A tryptophan, with its broad indole ring, is the most distinctive residue of the helical site considered here on a bacterial DUF4442 domain-containing protein. Its partner is an 87-residue minibinder. All structures and changes in binding are computed, and none has been confirmed by measurement.

Target sequence: MSRANPSPGRQLLANWKRLAPLPFGKRIFSWAVGQTAPYTGSVRGVYTDVRPGYARVELADRRAVRNHLASIHAVALVNLAEMTSGVALMTALPPGARGIVTGLSIAYLKKARGRLVCETHADVPAAVSDHLTHDVQATITDAQGDIVAQATVHWRLSPPPV

Starting binder sequence: DVEEDIQKVKDKTYDFLDKKYKGKFEKDFDSINAFIDDDGIRIIDITVTVDVPDEDPITVKVRAYFDKGKATVFIKLNGEVTAFRLN

Co-folded model of the target and the binder:
Amino acid sequence: MSRANPSPGRQLLANWKRLAPLPFGKRIFSWAVGQTAPYTGSVRGVYTDVRPGYARVELADRRAVRNHLASIHAVALVNLAEMTSGVALMTALPPGARGIVTGLSIAYLKKARGRLVCETHADVPAAVSDHLTHDVQATITDAQGDIVAQATVHWRLSPPPV
Amino acid sequence: DVEEDIQKVKDKTYDFLDKKYKGKFEKDFDSINAFIDDDGIRIIDITVTVDVPDEDPITVKVRAYFDKGKATVFIKLNGEVTAFRLN
């Protein structure tokens, strides 16, 4: 394979850098990520910042993501945490290293209403020389600054193929 | 005029593909959806299948935003997104 094929995380960072300054650029970046993972994209989260090992995603309080009590659905919050942790992790992975989610735990701390923000710092090791487990925290806050949910996303990291 | 906006996006998509493949391709517009979002922005989504000789079919995803008489068209091909302004 040619060296012209950057790793998925480096491609994500390159796309972010190129698209985010454009009109609607953050929305299109988020749309493009959602086209690759249609279920993930169904909550219509918008990446508002992406840096190596860090992601910030906003979620609008739309009818399609609400439960029957007019709060944002618990599963939509899981989706938000997973998608944010995914980009944060992928943008910090060494080239060729891979990660898969092996579990997720989430605590619901406040009724989720209004626009939400999820932030993740992935803190990925600089080298992945063997398989390892790596936990990533995702924090979801509301417009009042209150934490509505706290998630731990369990990743298994795999080294580049030999 | 939604029909006019759709045609502009289709024309831009064709022009992009024509330049990339030097006219040696066939295309099928698999789906075209137009709607207005909560901010009053017209969004046009197009999915295109592109057949290039001696290659597997390629799926191209297009999204355009029409806001206040200005349009930005994004074309996703092979994991890469290219942006164009339309007046």
């Amino acid at each position: 394979m040619s060296r012209a094929n950057p790793s998925p995380g480096r491609q994500l960072l390159a796309n972010w850098k190129r698209l985010a300054p454009l009109p609607f650029g953050k929305r299109i970046f988020s749309w493009a990520v959602g086209q690759t993972a249609p279920y993930t994209g169904s909550v219509r989260g918008v990446y508002t910042d992406v840096r190596p090992g860090y992601a910030r995603v906003e979620l609008a309080d739309r009818r399609a993501v609400r439960n029957h009590l007019a709060s944002i659905h618990a599963v939509a919050l899981v989706n938000l945490a997973e998608m944010t942790s995914g980009v944060a992790l992928m943008t910090a992975l060494p080239p060729g290293a891979r990660g898969i989610v092996t579990g997720l735990s989430i605590a619901y701390l406040k009724k989720a209403r209004g626009r939400l923000v999820c932030e993740t710092h992935a803190d990925v090791p600089a080298a992945v020389s063997d398989h390892l487990t790596h936990d990533v925290q995702a924090t979801i806050t509301d417009a009042q600054g209150d934490i509505v949910a706290q998630a731990t996303v369990h990743w298994r990291l795999s080294p580049p193929p030999v | 005029d939604v029909e006019e906006d759709i045609q502009k996006v289709k024309d831009k998509t064709y022009d992009f593909l024509d330049k990339k493949y030097k006219g040696k391709f066939e295309k099928d517009f698999d789906s075209i959806n137009a709607f207005i979002d909560d901010d009053g922005i017209r969004i046009i989504d197009i999915t295109v299948t592109v057949d290039v000789p001696d290659e597997d079919p390629i799926t191209v995803k297009v999204r355009a935003y029409f806001d206040k008489g200005k349009a930005t068209v994004f074309i996703k091909l092979n994991g890469e997104v290219t942006a164009f302004r339309l007046n």

The target's Trp31 shares a helix with Arg27, Ile28, Ala32 and Gln35. Another helical stretch supplies Gln11, Asn15, Arg18 and Leu19, and the loop between them carries Leu22, Pro23 and Phe24. The binder meets this surface with side chains from its strands. Each step alters the template, meaning the best design so far, which at first is the starting binder. Substitutions always refer to the binder.

Binding after R63L+F74Y is predicted to be weaker. In the template, Arg63 on the third strand lies against the target's Ile28 and Trp31, while Phe74 on the fourth touches Leu19, Phe24 and Ile28. Leucine shortens one side chain and removes its charge, and tyrosine adds a hydroxyl to the other. The variant has no reliable pose, so neither can be singled out, and the template stays.

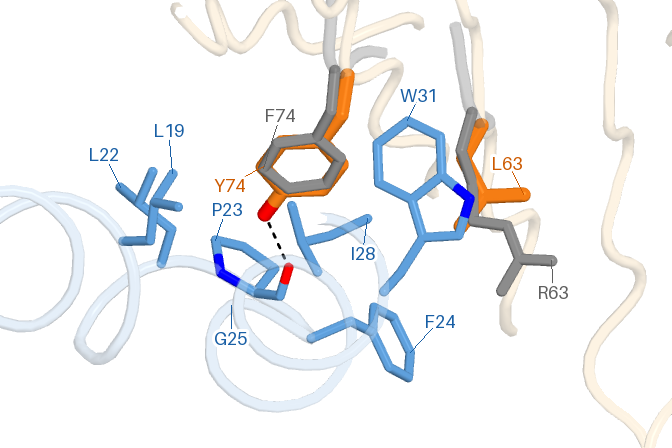
R63L and F74Y near the target's Leu19, Phe24, Ile28 and Trp31, with old side chains in gray, new ones in orange and target residues in blue. Only one of the repeated predictions is pictured each time, with dashes for its possible hydrogen bonds; the text counts only contacts that most of the models share.

All told, the R63S+E80T variant is expected to bind the target much more weakly. Serine is probably too short to cover Ile28 and Trp31 as the binder's arginine does. Glu80, in a binder loop, only grazes the target's Gln11 and Arg18, making position 63 the likelier cause, though no dependable pose is available to check this. Both substitutions are dropped.

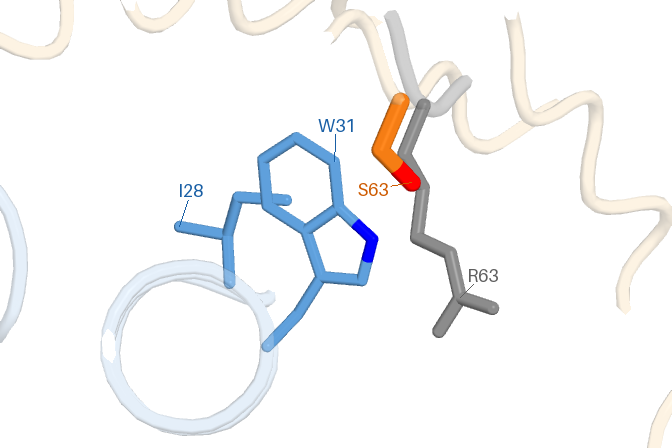
R63S beside the target's Ile28 and Trp31.

Predicted affinity following D37V+I41Y, with the template as reference, decreases sharply. Asp37 on the first strand forms a salt bridge with the target's Arg27, which valine cannot do. Ile41 on the second rests against the target's Phe24, where tyrosine may be too bulky. The complex cannot be modelled with confidence, and the pair is discarded.

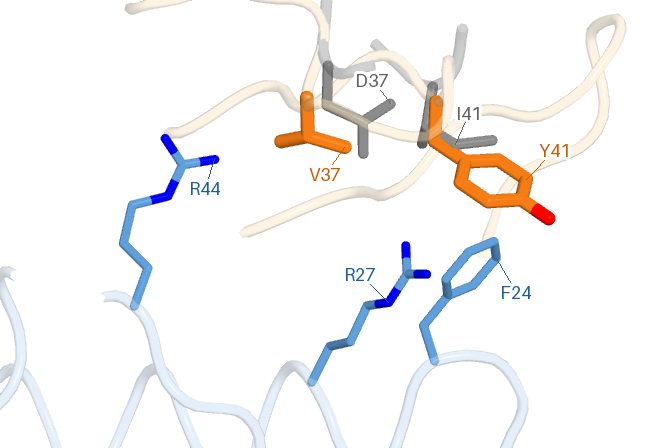
D37V and I41Y with the target's Phe24, Arg27 and Arg44.

Introduced into this binder, I41Y+V81D is a predicted setback for binding. Val81 on the fifth strand hydrogen-bonds through its backbone to the target's Arg18 and leans on Leu19. Aspartate would put a charge beside that leucine, but the tyrosine at 41 could equally be responsible. Again no trustworthy pose emerges, and the template is unchanged.

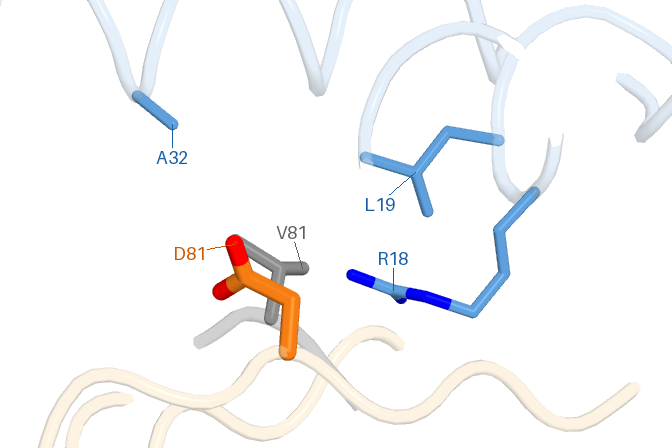
V81D with the target's Arg18, Leu19 and Ala32.

When D67I+F74Y is applied, the modelled association with the target weakens. Ile67 on the third strand touches the target's Phe24, as the aspartate did. Tyr74 keeps Leu19 and Ile28 and hydrogen-bonds to the backbone of Pro23, but loses Phe24. A new hydrogen bond need not repay the cost of taking a hydroxyl out of water, which may explain why both Tyr74 variants fare poorly, although neither isolates it. The pair is set aside.

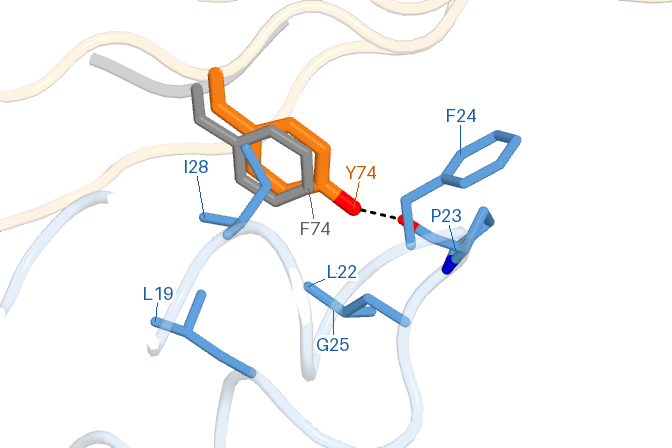
F74Y among the target's Leu19, Pro23, Phe24 and Ile28.

Binding after K61F+A83P is computed to be stronger. Lys61 on the third strand lay on the target's Trp31 and hydrogen-bonded to Gln35, whereas phenylalanine packs against both, offering the indole an aromatic partner. On the fifth strand, Ala83 scarcely reached the target's Leu22, but proline fits against both Leu22 and Arg18.

Elsewhere, the binder's Glu80 gains a salt bridge to Arg18 and its Val81 adds packing and a backbone hydrogen bond to Asn15, while its Tyr65 leaves Arg27. Broader nonpolar contact plausibly underlies the gain, though the credit cannot be divided. This variant becomes the template.

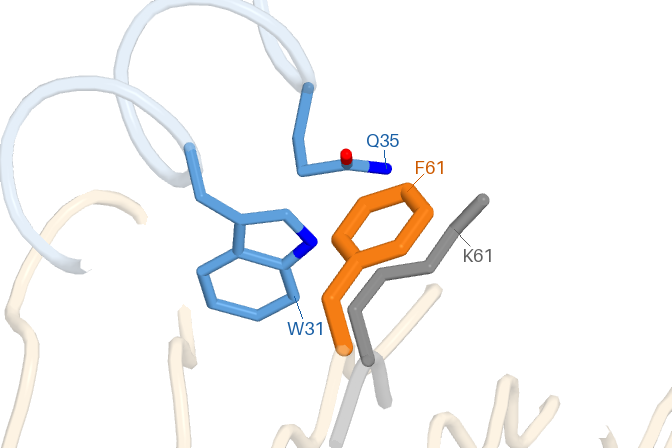
K61F beside the target's Trp31 and Gln35.

All told, the E80P variant is predicted to bind the target more strongly. The salt bridge to the target's Arg18 disappears, and proline only brushes Gln11. The binder's Tyr65, Lys76 and Thr82 gain contact with Arg27, Trp31 and Asn15 respectively, while its Phe61 loses Gln35, Phe74 loses Leu19, and Lys76 gives up a hydrogen bond to the backbone of Ala32. These exchanges do not clearly explain the result. Proline may stiffen the loop in a useful shape, and an exposed salt bridge is often worth little. Pro80 joins the template.

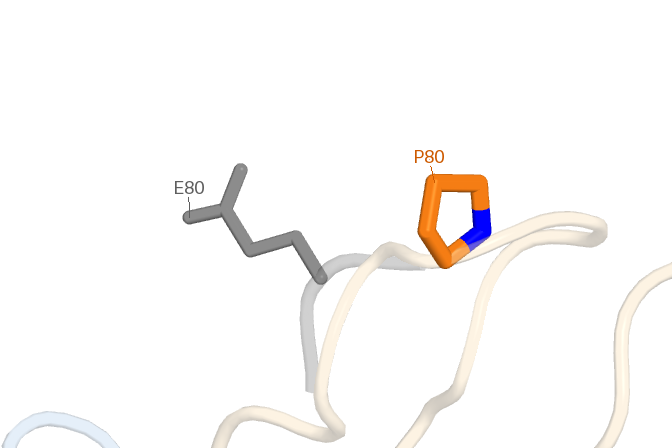
E80P, with the old binder laid onto the new pose and no target residue close enough to be drawn.

Modelled affinity following D67L+P80A decreases relative to the template. Leu67 meets the target's Phe24 just as aspartate did, and Ala80 lightly touches Gln11 and Asn15. The contacts that binder residues 61, 74 and 76 lost in the previous step return, but Thr82 leaves Asn15, and Pro83 loses packing on Ile28 and a backbone hydrogen bond to Arg18. A looser loop could be the cause, as could leucine at 67, where isoleucine also accompanied a decline. Neither substitution is kept.

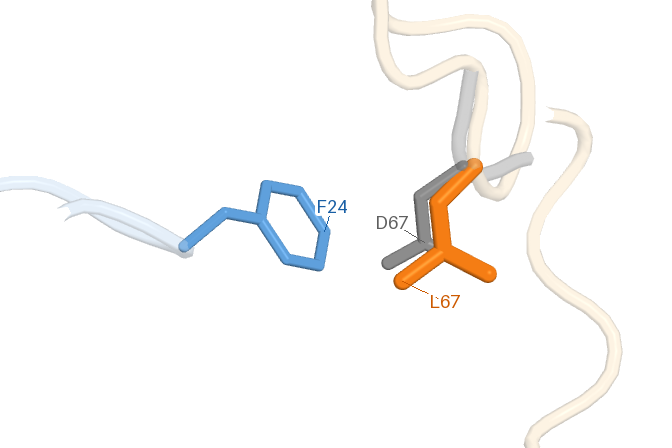
D67L beside the target's Phe24, with the old binder laid onto the new pose.

Introduced into this binder, K76L is a predicted improvement for binding. The template's lysine, on the fourth strand, packs only against the target's Trp31, while leucine reaches Trp31, Ala32 and Gln35. A compact, uncharged side chain seems to suit this face of the helix. The binder's Phe61 regains Gln35, its Phe74 regains Leu19, and the backbone of its Gly79 hydrogen-bonds to Asn15. Thr82 and Pro83 lose the same contacts as in the preceding step, so those appear dispensable. Leu76 is carried forward.

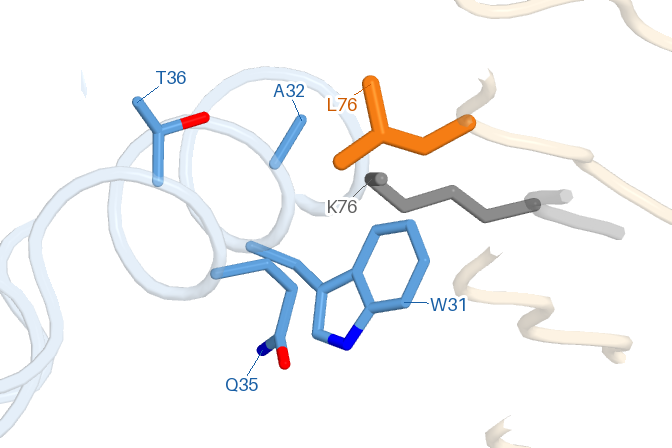
K76L with the target's Trp31, Ala32, Gln35 and Thr36.

When I41V+F74M is applied, the predicted hold on the target weakens greatly. Valine removes a carbon from the binder's side chain facing Phe24, and methionine replaces the rigid ring against Leu19 and Ile28 with a flexible chain. Both remain nonpolar, yet no credible pose results, suggesting that shape matters at one or both positions. The template stands.

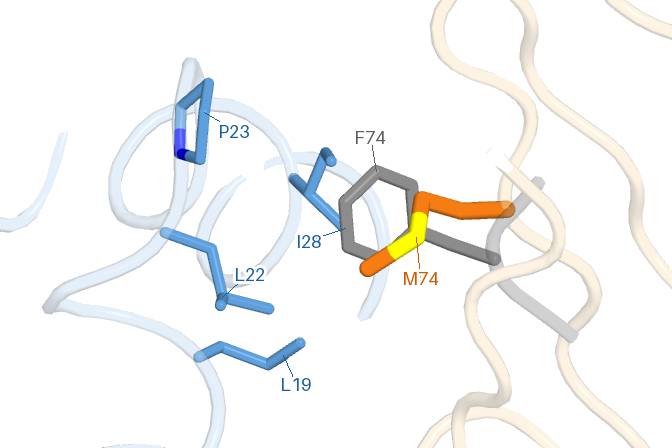
F74M with the target's Leu19, Leu22, Pro23 and Ile28.

Binding after D45H+L76F is expected to be weaker. His45 on the second strand packs against the target's Trp31, which aspartate hardly touched. Phe76 retains Trp31 and Ala32 but exchanges Gln35 for Ile28, and the pose shifts. The binder's Pro80 moves from Gln11 to Ala32 and Gln35, and its Pro83 recovers the hydrogen bond to Arg18, while Phe61 loses Gln35 and Gly79 loses its bond to Asn15. The added rings may crowd the helix and displace the binder. Neither is retained.

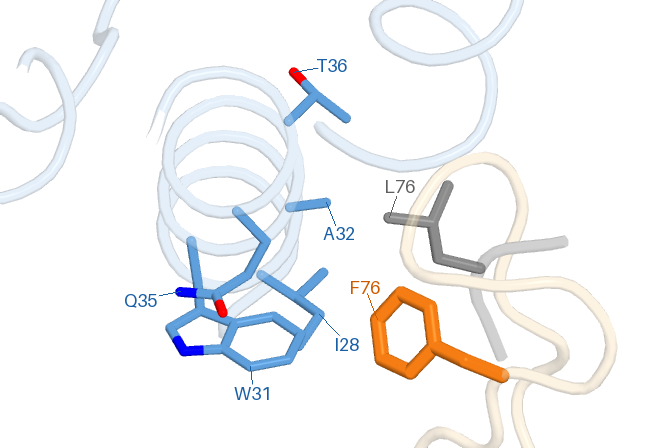
L76F with the target's Ile28, Trp31, Ala32 and Gln35.

All told, the N78D variant is predicted to bind the target about as well as the template. Neither asparagine nor aspartate at this binder loop position makes a lasting contact, so the added charge seems to have little to act on. The template keeps Asn78.

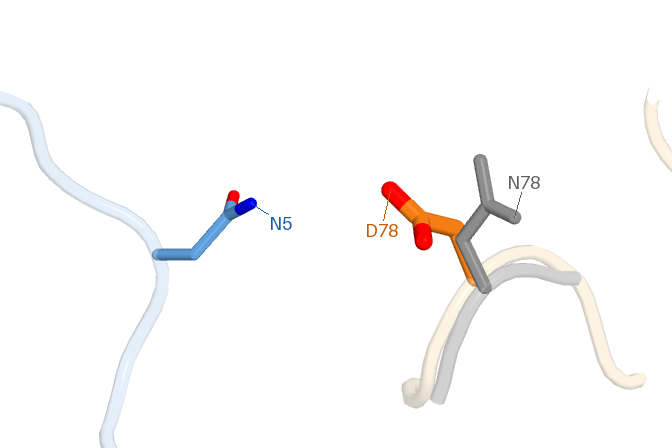
N78D with the target's Asn5.

Computed affinity following Y65L+N78D, with the template as reference, increases. Leu65 on the third strand contacts the target's Phe24 and Ile28, as tyrosine did, and Asp78 just brushes Asn5. The binder's loop residue Asp39 now forms a salt bridge with Arg27. Since N78D alone was neutral, Y65L is the probable source of the gain: the smaller side chain may preserve the nonpolar fit while leaving room for Arg27 to meet Asp39. Both substitutions enter the template.

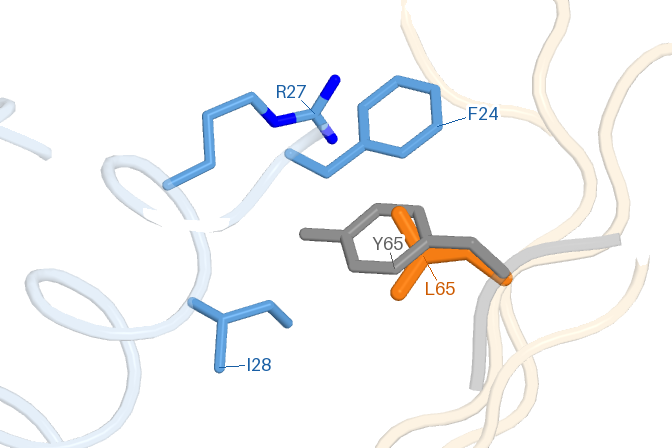
Y65L with the target's Phe24, Arg27 and Ile28.

Introduced into this binder, D39E+D78G is a large predicted setback for binding. Glu39 keeps the salt bridge to the target's Arg27, and Gly78 loses only a marginal touch on Asn5, so the contacts do not account for the drop. A longer acid and a glycine could each make their loops more mobile. The template keeps both aspartates.

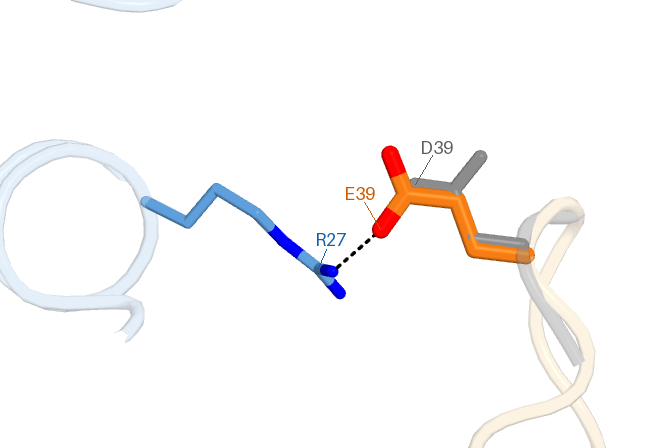
D39E beside the target's Arg27.

When F61I is applied, the interaction with the target is predicted to weaken markedly. Phenylalanine spans the target's Trp31 and Gln35, and with isoleucine no convincing pose is found. Since the original lysine also supported a pose, this position seems to need reach, which a short side chain branched near the backbone lacks. Phe61 remains.

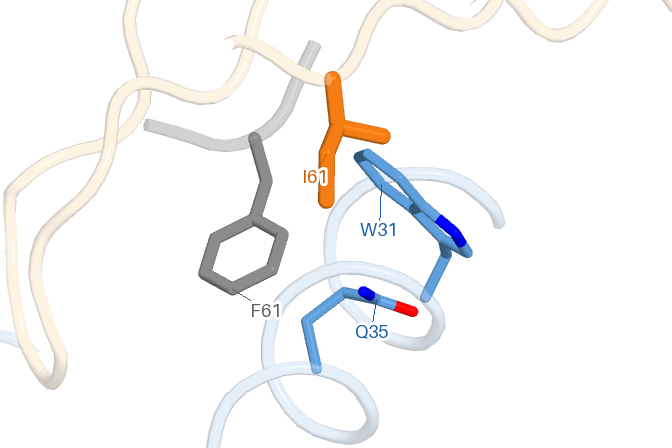
F61I with the target's Trp31 and Gln35.

Binding after F35Y+D51Y is predicted to be about the same. These positions, on the binder's first and second strands, make no persistent contact with the target before or after, which probably explains their indifference. The pair is not adopted.

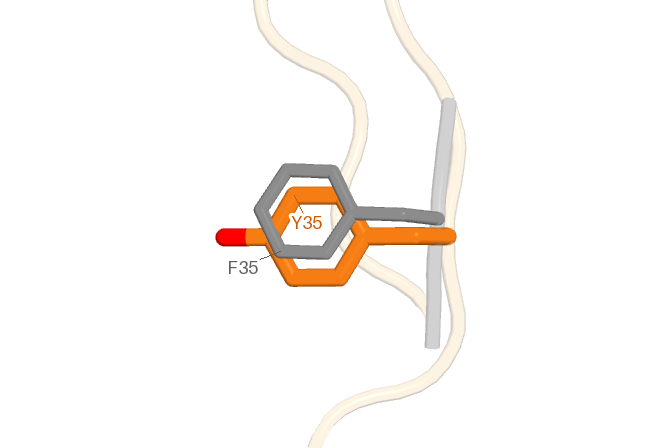
F35Y, with no target residue close enough to be drawn.

The best design overall is the template formed by Y65L+N78D, which differs from the start by K61F+Y65L+K76L+N78D+E80P+A83P. It is predicted to bind far more strongly than the starting binder, and its interface is modelled with confidence.

Final binder sequence: DVEEDIQKVKDKTYDFLDKKYKGKFEKDFDSINAFIDDDGIRIIDITVTVDVPDEDPITVFVRALFDKGKATVFILLDGPVTPFRLN

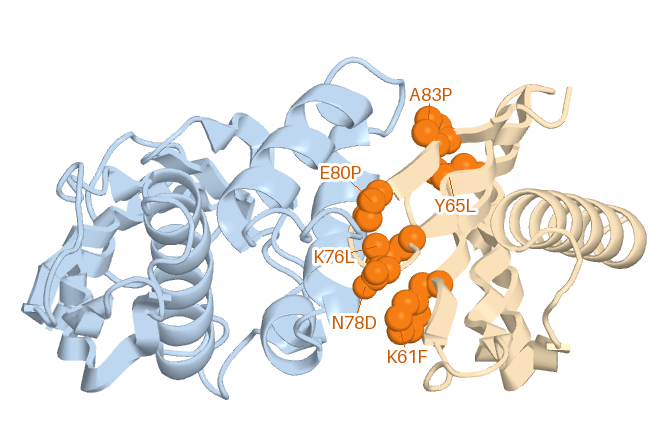
The whole final complex, with the target in pale blue, the binder in pale orange and side chains that differ from the start as orange spheres.

The predictions favor a binder that surrounds the target's Trp31 with a phenylalanine at 61, a long arginine at 63 and a leucine at 76. The target's Leu19, Phe24 and Ile28 are best served by nonpolar side chains of fitting shape, namely the binder's Ile41, Leu65 and Phe74, with Asp67 kept alongside. The binder's Asp37 and Asp39 answer the charge of Arg27. Toward the target's Asn15, Arg18 and Leu22, the favored arrangement combines backbone hydrogen bonds from Gly79 and Val81, a nonpolar side chain at 81, and prolines at 80 and 83.

The same predictions argue against isoleucine at 61 and, less firmly because the substitutions came in pairs, against shortening Arg63, resizing Ile41, replacing Phe74, enlarging Leu76, charging Val81, or disturbing the aspartates at 37, 39 and 67. Added hydrophobicity is favored only where its shape fits, and an extra hydrogen bond or salt bridge does not by itself promise stronger predicted binding.